How does a helical binder get a grip on a surface made mostly of loops? That is the problem posed by our target, a carboxypeptidase regulatory-like domain-containing protein from Deinococcus. The site is rich in alanine, glycine and proline, with larger hydrophobic and charged side chains scattered among them, and any polar group that a binder buries there must give up its water.

Here is the target: MNRPLLALLLAATTSGAAALSVSGTVTGSPPPQARVAGFVLDPAGQPGAEVVSVPVQDGRFSLDLPDVAPPGRYLSSLRPDAIAWPGVLEPITVSGEASIADLRLYVYADRNGNGRYDSGEGLQEAVPVVGRATLVLSWASTDARVNAARGFSATLGRGWNGLLVEVGRTVKVAPAGRTVNVTLTVGR

And here is our starting minibinder, 65 residues long: NIEKIRKALRILQKLLLEIIEDLEEGKEEEKEKKLKEFFKIFNKYIKGSSLATQFEIVLDYFGLN

The predicted pose of the binder on its target:
């Protein structure tokens, strides 16, 4: 008896678009009225579109990535020669036909209080870390796998993905889960 | 030029792992030679972009900057 078929059916109905939440502390010298924002990158690796922005309160933030595809101009085919993640070494193999967009976190001062990044306020990238690992955030159009040298192995599902990547003599990659707690350091 | 940036990323990723290996094996001269090459390429192609901070975190962790 046992195995409740209902539980399996419920899991199948959630098509893999689970929300991804990034929360944690901001240390260093954040500006007054600081916000943490997620920007998808353009092809040159510069911040493109602001996807989400949250205030920093008492040195903390909580950022929920929206369950929505980034603008199409920021999507590109997931190919071995296009991956800009830490720890990815040739030979690289990719399975699946995914399009991806990479997201980075930035801190800025919201001087006019409108909750958005305004040109001229200055963006400071703050790489989210968990211990020795950095958090890589990427949206994928469908399931994919990336394997590379020195132990890099990542599985992406459709939607937002978090990968904890620890670079050392070998590369360790683990999924971050739906909720991940990080440290951001600003102004070092 | 995006193709040059992508090639630079691959070179820097490989150099960084080799530098870490040299550091852990006590190969100080080999490490320093690769570190000079790393920063030459890093400063030319990567510094000042969102791609740079991922390397800077690892460099800081290993005391290589």
């Amino acid at each position: 008896m046992n195995r409740p078929l209902l539980a399996l059916l419920l899991a199948a109905t959630t098509s893999g678009a689970a929300a991804l939440s990034v929360s944690g502390t901001v240390t260093g010298s954040p500006p007054p009225q600081a916000r943490v924002a997620g920007f998808v990158l353009d092809p040159a690796g510069q911040p493109g579109a602001e996807v989400v922005s949250v205030p920093v309160q008492d040195g903390r933030f909580s950022l929920d990535l929206p369950d929505v595809a980034p603008p199409g101009r920021y999507l590109s085919s997931l190919r071995p020669d296009a991956i800009a993640w830490p720890g990815v070494l040739e030979p690289i193999t990719v399975s699946g036909e995914a399009s991806i967009a990479d997201l980075r976190l930035y801190v800025y001062a919201d001087r006019n209080g409108n909750g958005r990044y305004d040109s001229g306020e200055g963006l400071q990238e703050a790489v989210p870390v968990v211990g020795r690992a950095t958090l890589v955030l990427s949206w994928a159009s469908t399931d994919a796998r990336v394997n590379a040298a020195r132990g890099f192995s990542a599985t992406l599902g459709r939607g937002w993905n978090g990968l904890l990547v620890e670079v050392g003599r070998t590369v360790k990659v683990a999924p971050a889960g739906r909720t991940v707690n990080v440290t951001l350091t600003v102004g070092r | 030029n995006i193709e040059k940036i992508r090639k630079a990323l691959r070179i820097l990723q490989k150099l960084l792992l080799e530098i870490i290996e040299d550091l852990e094996e006590g190969k100080e001269e080999e490490k320093e030679k690769k570190l000079k090459e790393f920063f030459k390429i890093f400063n030319k192609y990567i510094k000042g972009s969102s791609l740079a901070t991922q390397f800077e975190i690892v460099l800081d962790y290993f005391g290589l900057n």

The structures are modeled rather than measured, so take every effect on binding as a prediction.

At the outset, the binder's first helix runs from the target's Pro43, past the loop around Ala84, to salt bridges with Arg150 and Arg169. Its third helix lies against the target's Pro86, Val127 and Val167. Between these helices, the binder's Ser50 hydrogen-bonds to the backbone of the target's Gly45. Each design is made from the running best and compared with it.

We begin with R6I, in the first helix, which is predicted to be beneficial. Arg6 rests against the target's Ala82, and isoleucine reaches Ala84 as well. A compact nonpolar side chain plausibly suits those methyl groups better than a long, charged one. Other contacts move too: the binder's Gln13 gains a hydrogen bond to the backbone of the target's Gly87, while its Ser50 loses one to the target's Tyr106. We carry Ile6 forward.

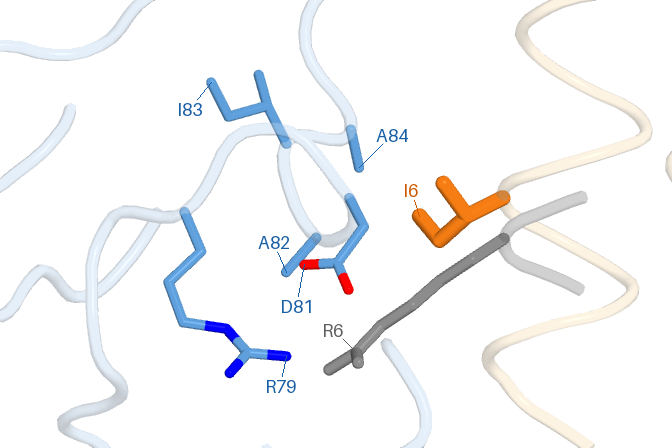
R6I is shown near the target's Ala82 and Ala84, with the old side chain in gray, the new one in orange and target residues in blue. Throughout, dashed lines are the polar contacts of just the one model drawn; the discussion ignores those that don't recur across predictions.

Next we pair L17P with E24V, and the design scores far below the running best. Leu17 sits among the target's Leu89, Val167 and Val171, and Glu24 forms a salt bridge with the target's Arg169. The altered binder cannot be placed reliably, so we have no new contacts to read. Proline, which lacks a backbone NH, probably disrupts the helix, although losing the acid may contribute.

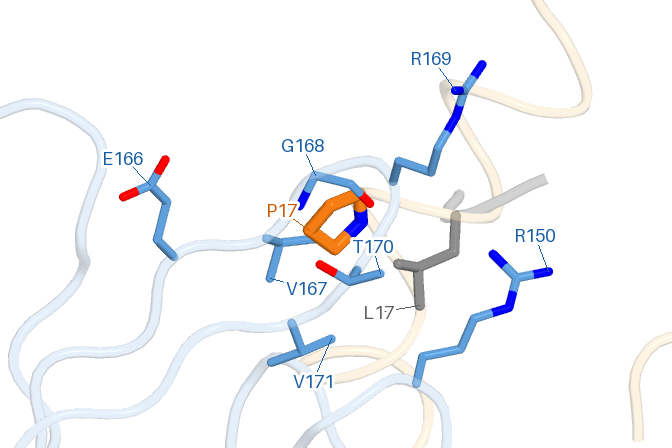
L17P is laid onto the earlier design's pose, beside the target's Arg150, Val167 and Val171.

In the third helix we try Q54V with V58F, and the predicted effect is strongly negative. Before the changes, Gln54 contacts the target's Pro86 and Val58 the target's Val167. Afterward, no trustworthy arrangement emerges. Valine is a poorer helix former than glutamine, and phenylalanine may need more room than there is, but we cannot separate these explanations.

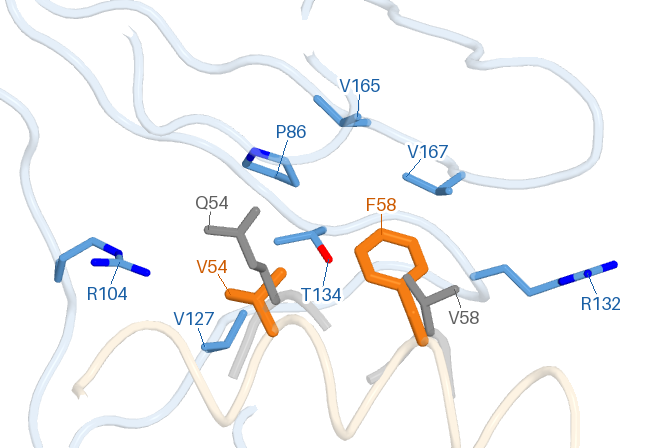
Q54V and V58F are laid onto the earlier design's pose, near the target's Pro86, Val127 and Val167.

Now take L16F with E21D, a combination computed to be highly unfavorable. Phe16 settles against the target's Val167, which leucine only grazes. Asp21 keeps the glutamate's salt bridge to the target's Arg150 and adds Arg169. Elsewhere, the binder's Asp60 loses its pairing with the target's Arg188, but the contacts do not really explain so large a drop. The running best still carries only R6I.

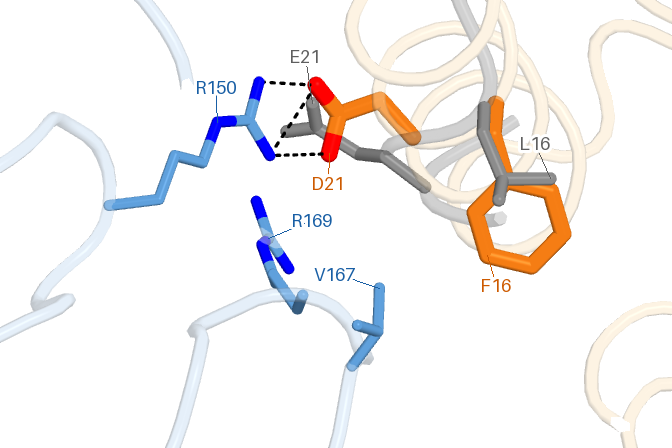
E21D and L16F appear with the target's Arg150, Val167 and Arg169.

Our next design combines L9R and T53I, and it scores far above the running best. Leu9 simply leans on the target's Ala84. Arginine keeps that contact and hydrogen-bonds to the target backbone at Asp81 and Ile83, a natural role for a side chain rich in donors facing a loop's carbonyls. Ile53 retains the threonine's contact with the target's Val127 and adds the nonpolar ring of Pro86.

The whole binder shifts, too. Its Ile2 and Ile5 now meet the target's Ala44, its Ile6 leaves the target's Ala82, and its Arg10 gives up hydrogen bonds to the target backbone at Pro80 and Ile83. The credit belongs to the pair, and we keep both changes.

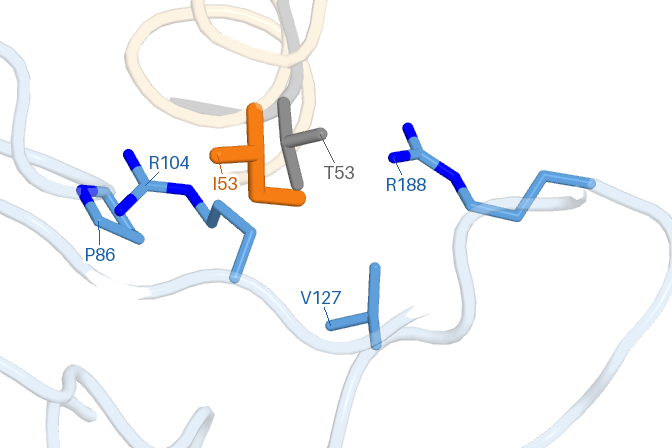
T53I is shown near the target's Pro86 and Val127, with the old binder laid onto the new pose.

From there we make Q13R and L51F, and the predicted effect is positive. Gln13 touches the target's Leu89 and hydrogen-bonds to the backbone of Glu90. Arg13 forms salt bridges with the target's Asp81 and Glu90, lies against Ile92, and makes a main-chain hydrogen bond with Glu90. Its length and charge seem well matched to these acids. Meanwhile, Leu51 covers the target's Ala44 and Gly45, and phenylalanine extends that coverage to Leu41, Pro43 and Ala84. The binder's Arg10 also pairs with the target's Asp81. Either change could be responsible, and both join the running best.

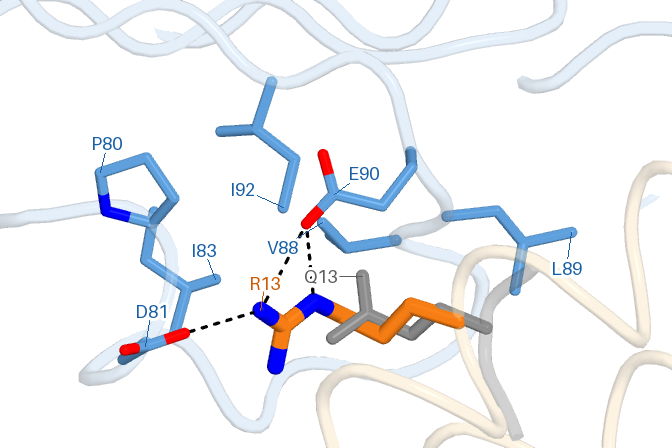
Q13R is shown among the target's Asp81, Leu89, Glu90 and Ile92.

What about F51T on its own? It is predicted to be neutral. Of the target residues under the ring, threonine touches only Ala84, while the binder's Phe55 picks up contact with the target's Leu89. Apparently the broad aromatic contact is worth less than it looks. With no gain to collect, we stay with Phe51.

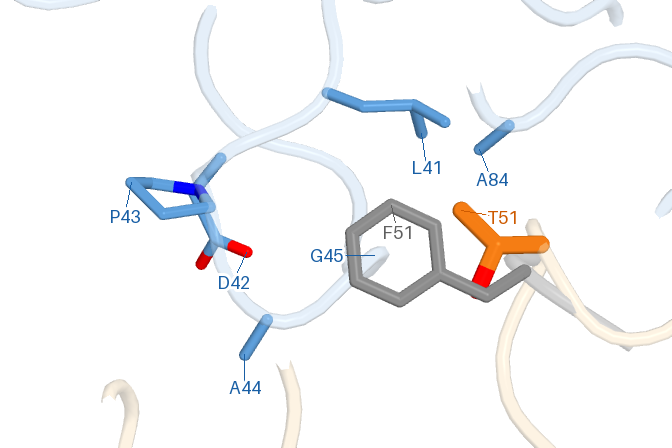
F51T faces the target's Leu41 through Gly45, along with Ala84.

At the same position, F51N is predicted to be deleterious. Asparagine trades the ring's packing for a hydrogen bond to the backbone of the target's Ala44, and the binder's Arg9 and Arg13 rearrange their own hydrogen bonds. Why should it differ from threonine? Perhaps threonine's methyl group preserves just enough nonpolar contact, whereas an amide pays to shed water on a largely nonpolar patch.

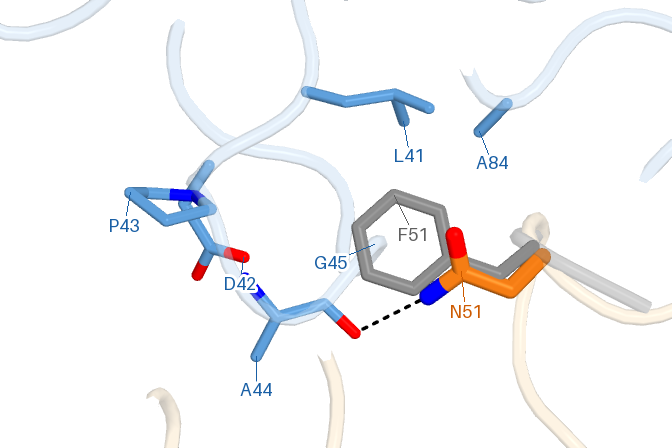
F51N is shown beside the target's Pro43, Ala44, Gly45 and Ala84.

Back in the first helix, I2L with R13I is predicted to be very harmful. Position 2 slides from the target's Pro43 and Ala44 to Ala44 and Gly45. Ile13 touches the target's Gly87, the arginine's salt bridges to Asp81 and Glu90 are gone, and the binder adopts a different pose. Losing the charge seems the likelier cause, since the other change is conservative, but this design does not isolate it.

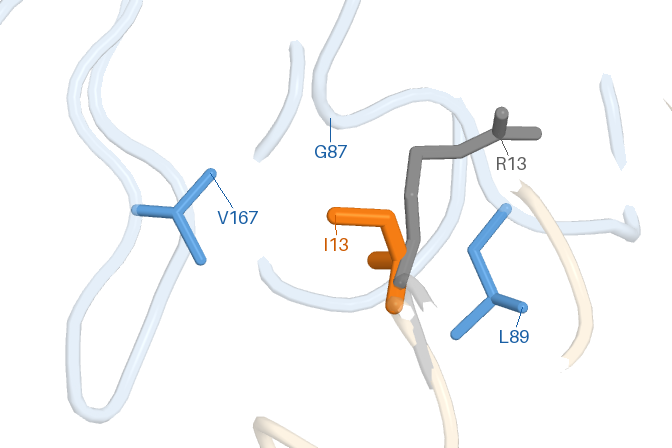
R13I is shown with the target's Gly87, Leu89 and Val167, the old binder laid onto the new pose.

With I20V and D60M, the design scores about level with the running best. Valine lies against the target's Arg150 just as isoleucine does, so the extra carbon seems dispensable. Asp60 has no stable partner in the current pose, and methionine only brushes the target's Arg188. We keep neither change.

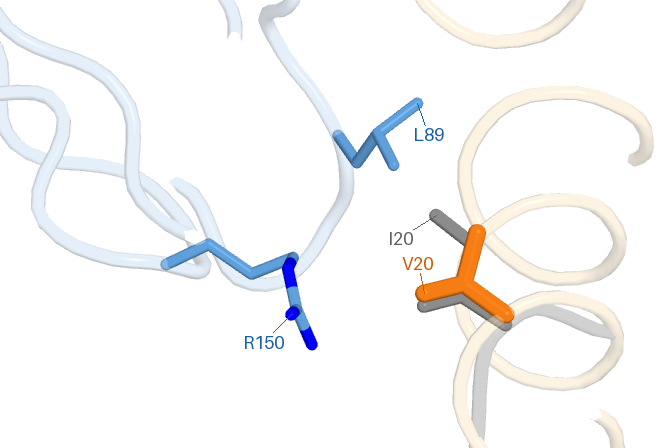
I20V appears next to the target's Leu89 and Arg150.

Then come L16V and F62W, which together are predicted to be harmless. Valine preserves the leucine's contact with the target's Leu89. Phe62 skims the target's Arg150 and Gly168, whereas tryptophan rests on Arg169. An indole can pair well with an arginine, but we see no net benefit here, and the running best stands.

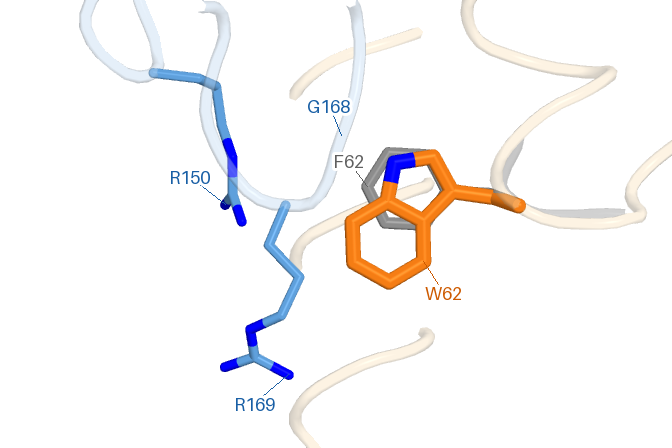
F62W is shown by the target's Arg150, Gly168 and Arg169.

For L17M with I57T, the predicted effect is negligible. Methionine holds the leucine's contacts with the target's Leu89 and Arg150 but loses Ala149. Thr57 stays on the target's Pro86 and Val167, as isoleucine does, and adds a hydrogen bond to the backbone of Gly87. That bond may only repay the cost of burying a hydroxyl. Neither change is retained.

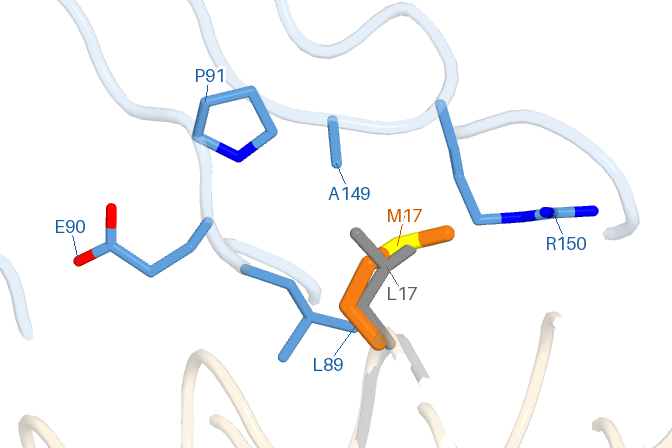
L17M is shown among the target's Leu89, Ala149 and Arg150.

Now consider L17Q with F51L, a pair computed to be neutral. Glutamine touches the target's Leu89, Ala149 and Arg150, the same partners as Leu17. Returning position 51 to leucine shrinks its footprint to the target's Ala44 and Gly45. This suggests that Arg13 supplies much of the earlier gain from Q13R and L51F, although the accompanying change at position 17 prevents a clean comparison. We leave the running best alone.

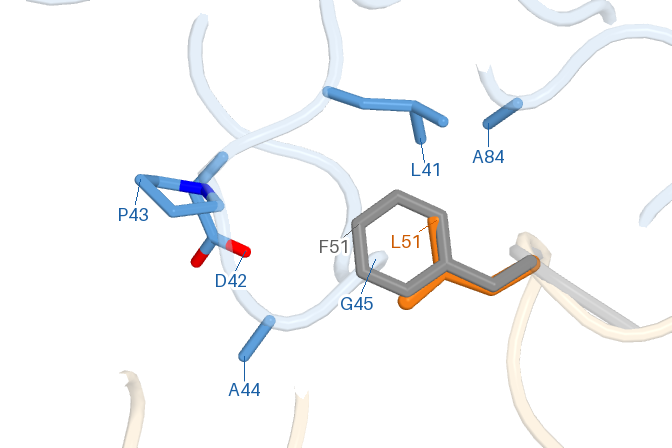
F51L faces the target's Leu41, Pro43, Ala44, Gly45 and Ala84.

The single change L17Y scores neither above nor below the running best. Tyrosine keeps the target's Leu89 and Ala149 and lets go of Arg150. In this pose, then, position 17 appears to accept aliphatic, polar and aromatic side chains, perhaps because each can still lie against the target's Leu89. Leu17 stays.

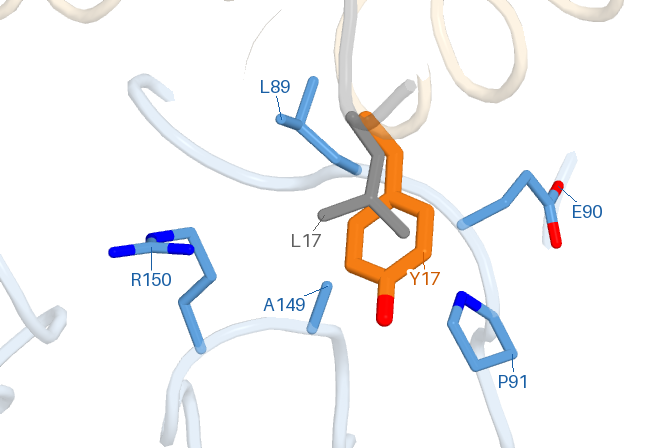
L17Y appears with the target's Leu89, Pro91, Ala149 and Arg150.

Adding a hydroxyl with F55Y is predicted to be harmless. Phe55 has only a glancing contact with the target's Leu89, and tyrosine has no persistent partner. The binder's Arg13 loses its main-chain hydrogen bond with the target's Glu90, and its Glu24 loses the salt bridge to the target's Arg169, apparently at little cost. We retain Phe55.

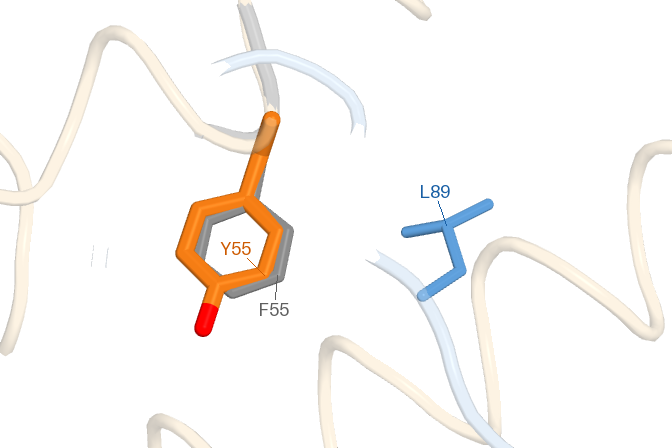
F55Y is shown alongside the target's Leu89.

When we combine I20L and E24L, the result is computed to be neutral. Leu20 takes over the isoleucine's contact with the target's Arg150. Leu24 gives up the glutamate's salt bridges to the target's Arg150 and Arg169 and scarcely reaches Arg150. Those bridges may be worth little because water competes for them at the edge of the interface. These changes are not adopted.

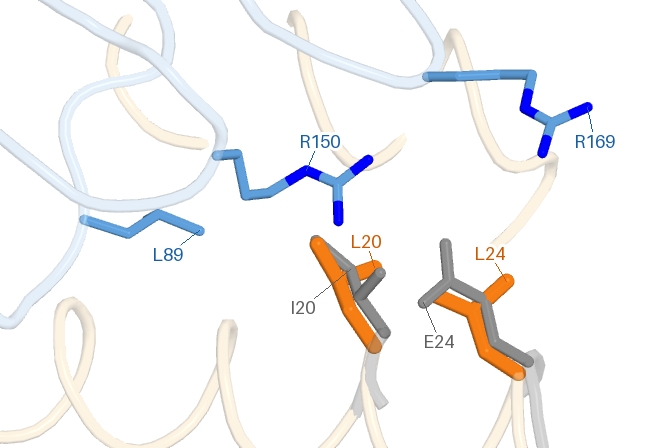
I20L and E24L are shown with the target's Leu89, Arg150 and Arg169.

So the best design overall carries R6I, L9R, Q13R, L51F and T53I. It scores far above the start, and its interface is predicted with confidence.

Here is its sequence: NIEKIIKARRILRKLLLEIIEDLEEGKEEEKEKKLKEFFKIFNKYIKGSSFAIQFEIVLDYFGLN

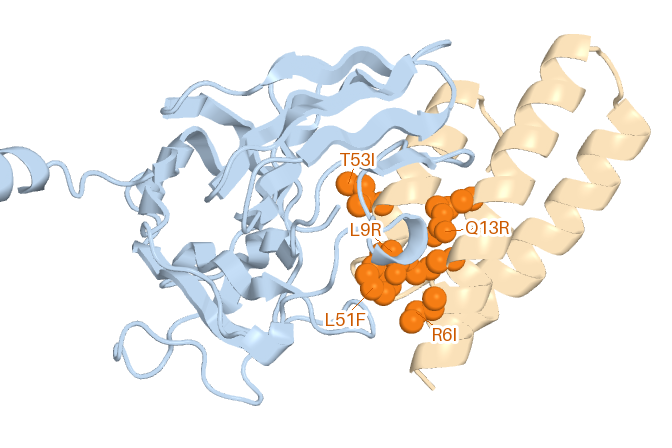
The whole final complex has the target in pale blue and the binder in pale orange, with side chains that differ from the start as orange spheres.

What does this target want from a binder? The predictions favor a first helix that presents long, positively charged side chains to the target's stretch from Asp81 to Glu90. The binder's Arg9 bonds to the backbone there, while its Arg10 and Arg13 pair with the acids. Polar residues supply further hydrogen bonds in the final model: the binder's Gln54 meets the backbone of that same stretch, and its Ser50 meets the target's Gly45, Tyr106 and Glu125.

Around these, the predictions favor modest nonpolar side chains. Isoleucine is preferred to arginine at binder position 6, and Ile53, which arrives together with Arg9, covers the target's Pro86. Binder position 51 seems to need some nonpolar surface, though not necessarily a ring. Positions 17, 20, 24, 55, 57, 60 and 62 show some latitude in the final pose.

The predictions argue against asparagine at binder position 51, and against the paired changes that remove Arg13, put proline in the first helix, combine Val54 with Phe58, or combine Phe16 with Asp21. Extra contacts near the target's Arg150 and Arg169 bring no computed gain in these designs. What the predictions favor most is matching the backbone and acids of the target's central loop, with nonpolar packing alongside.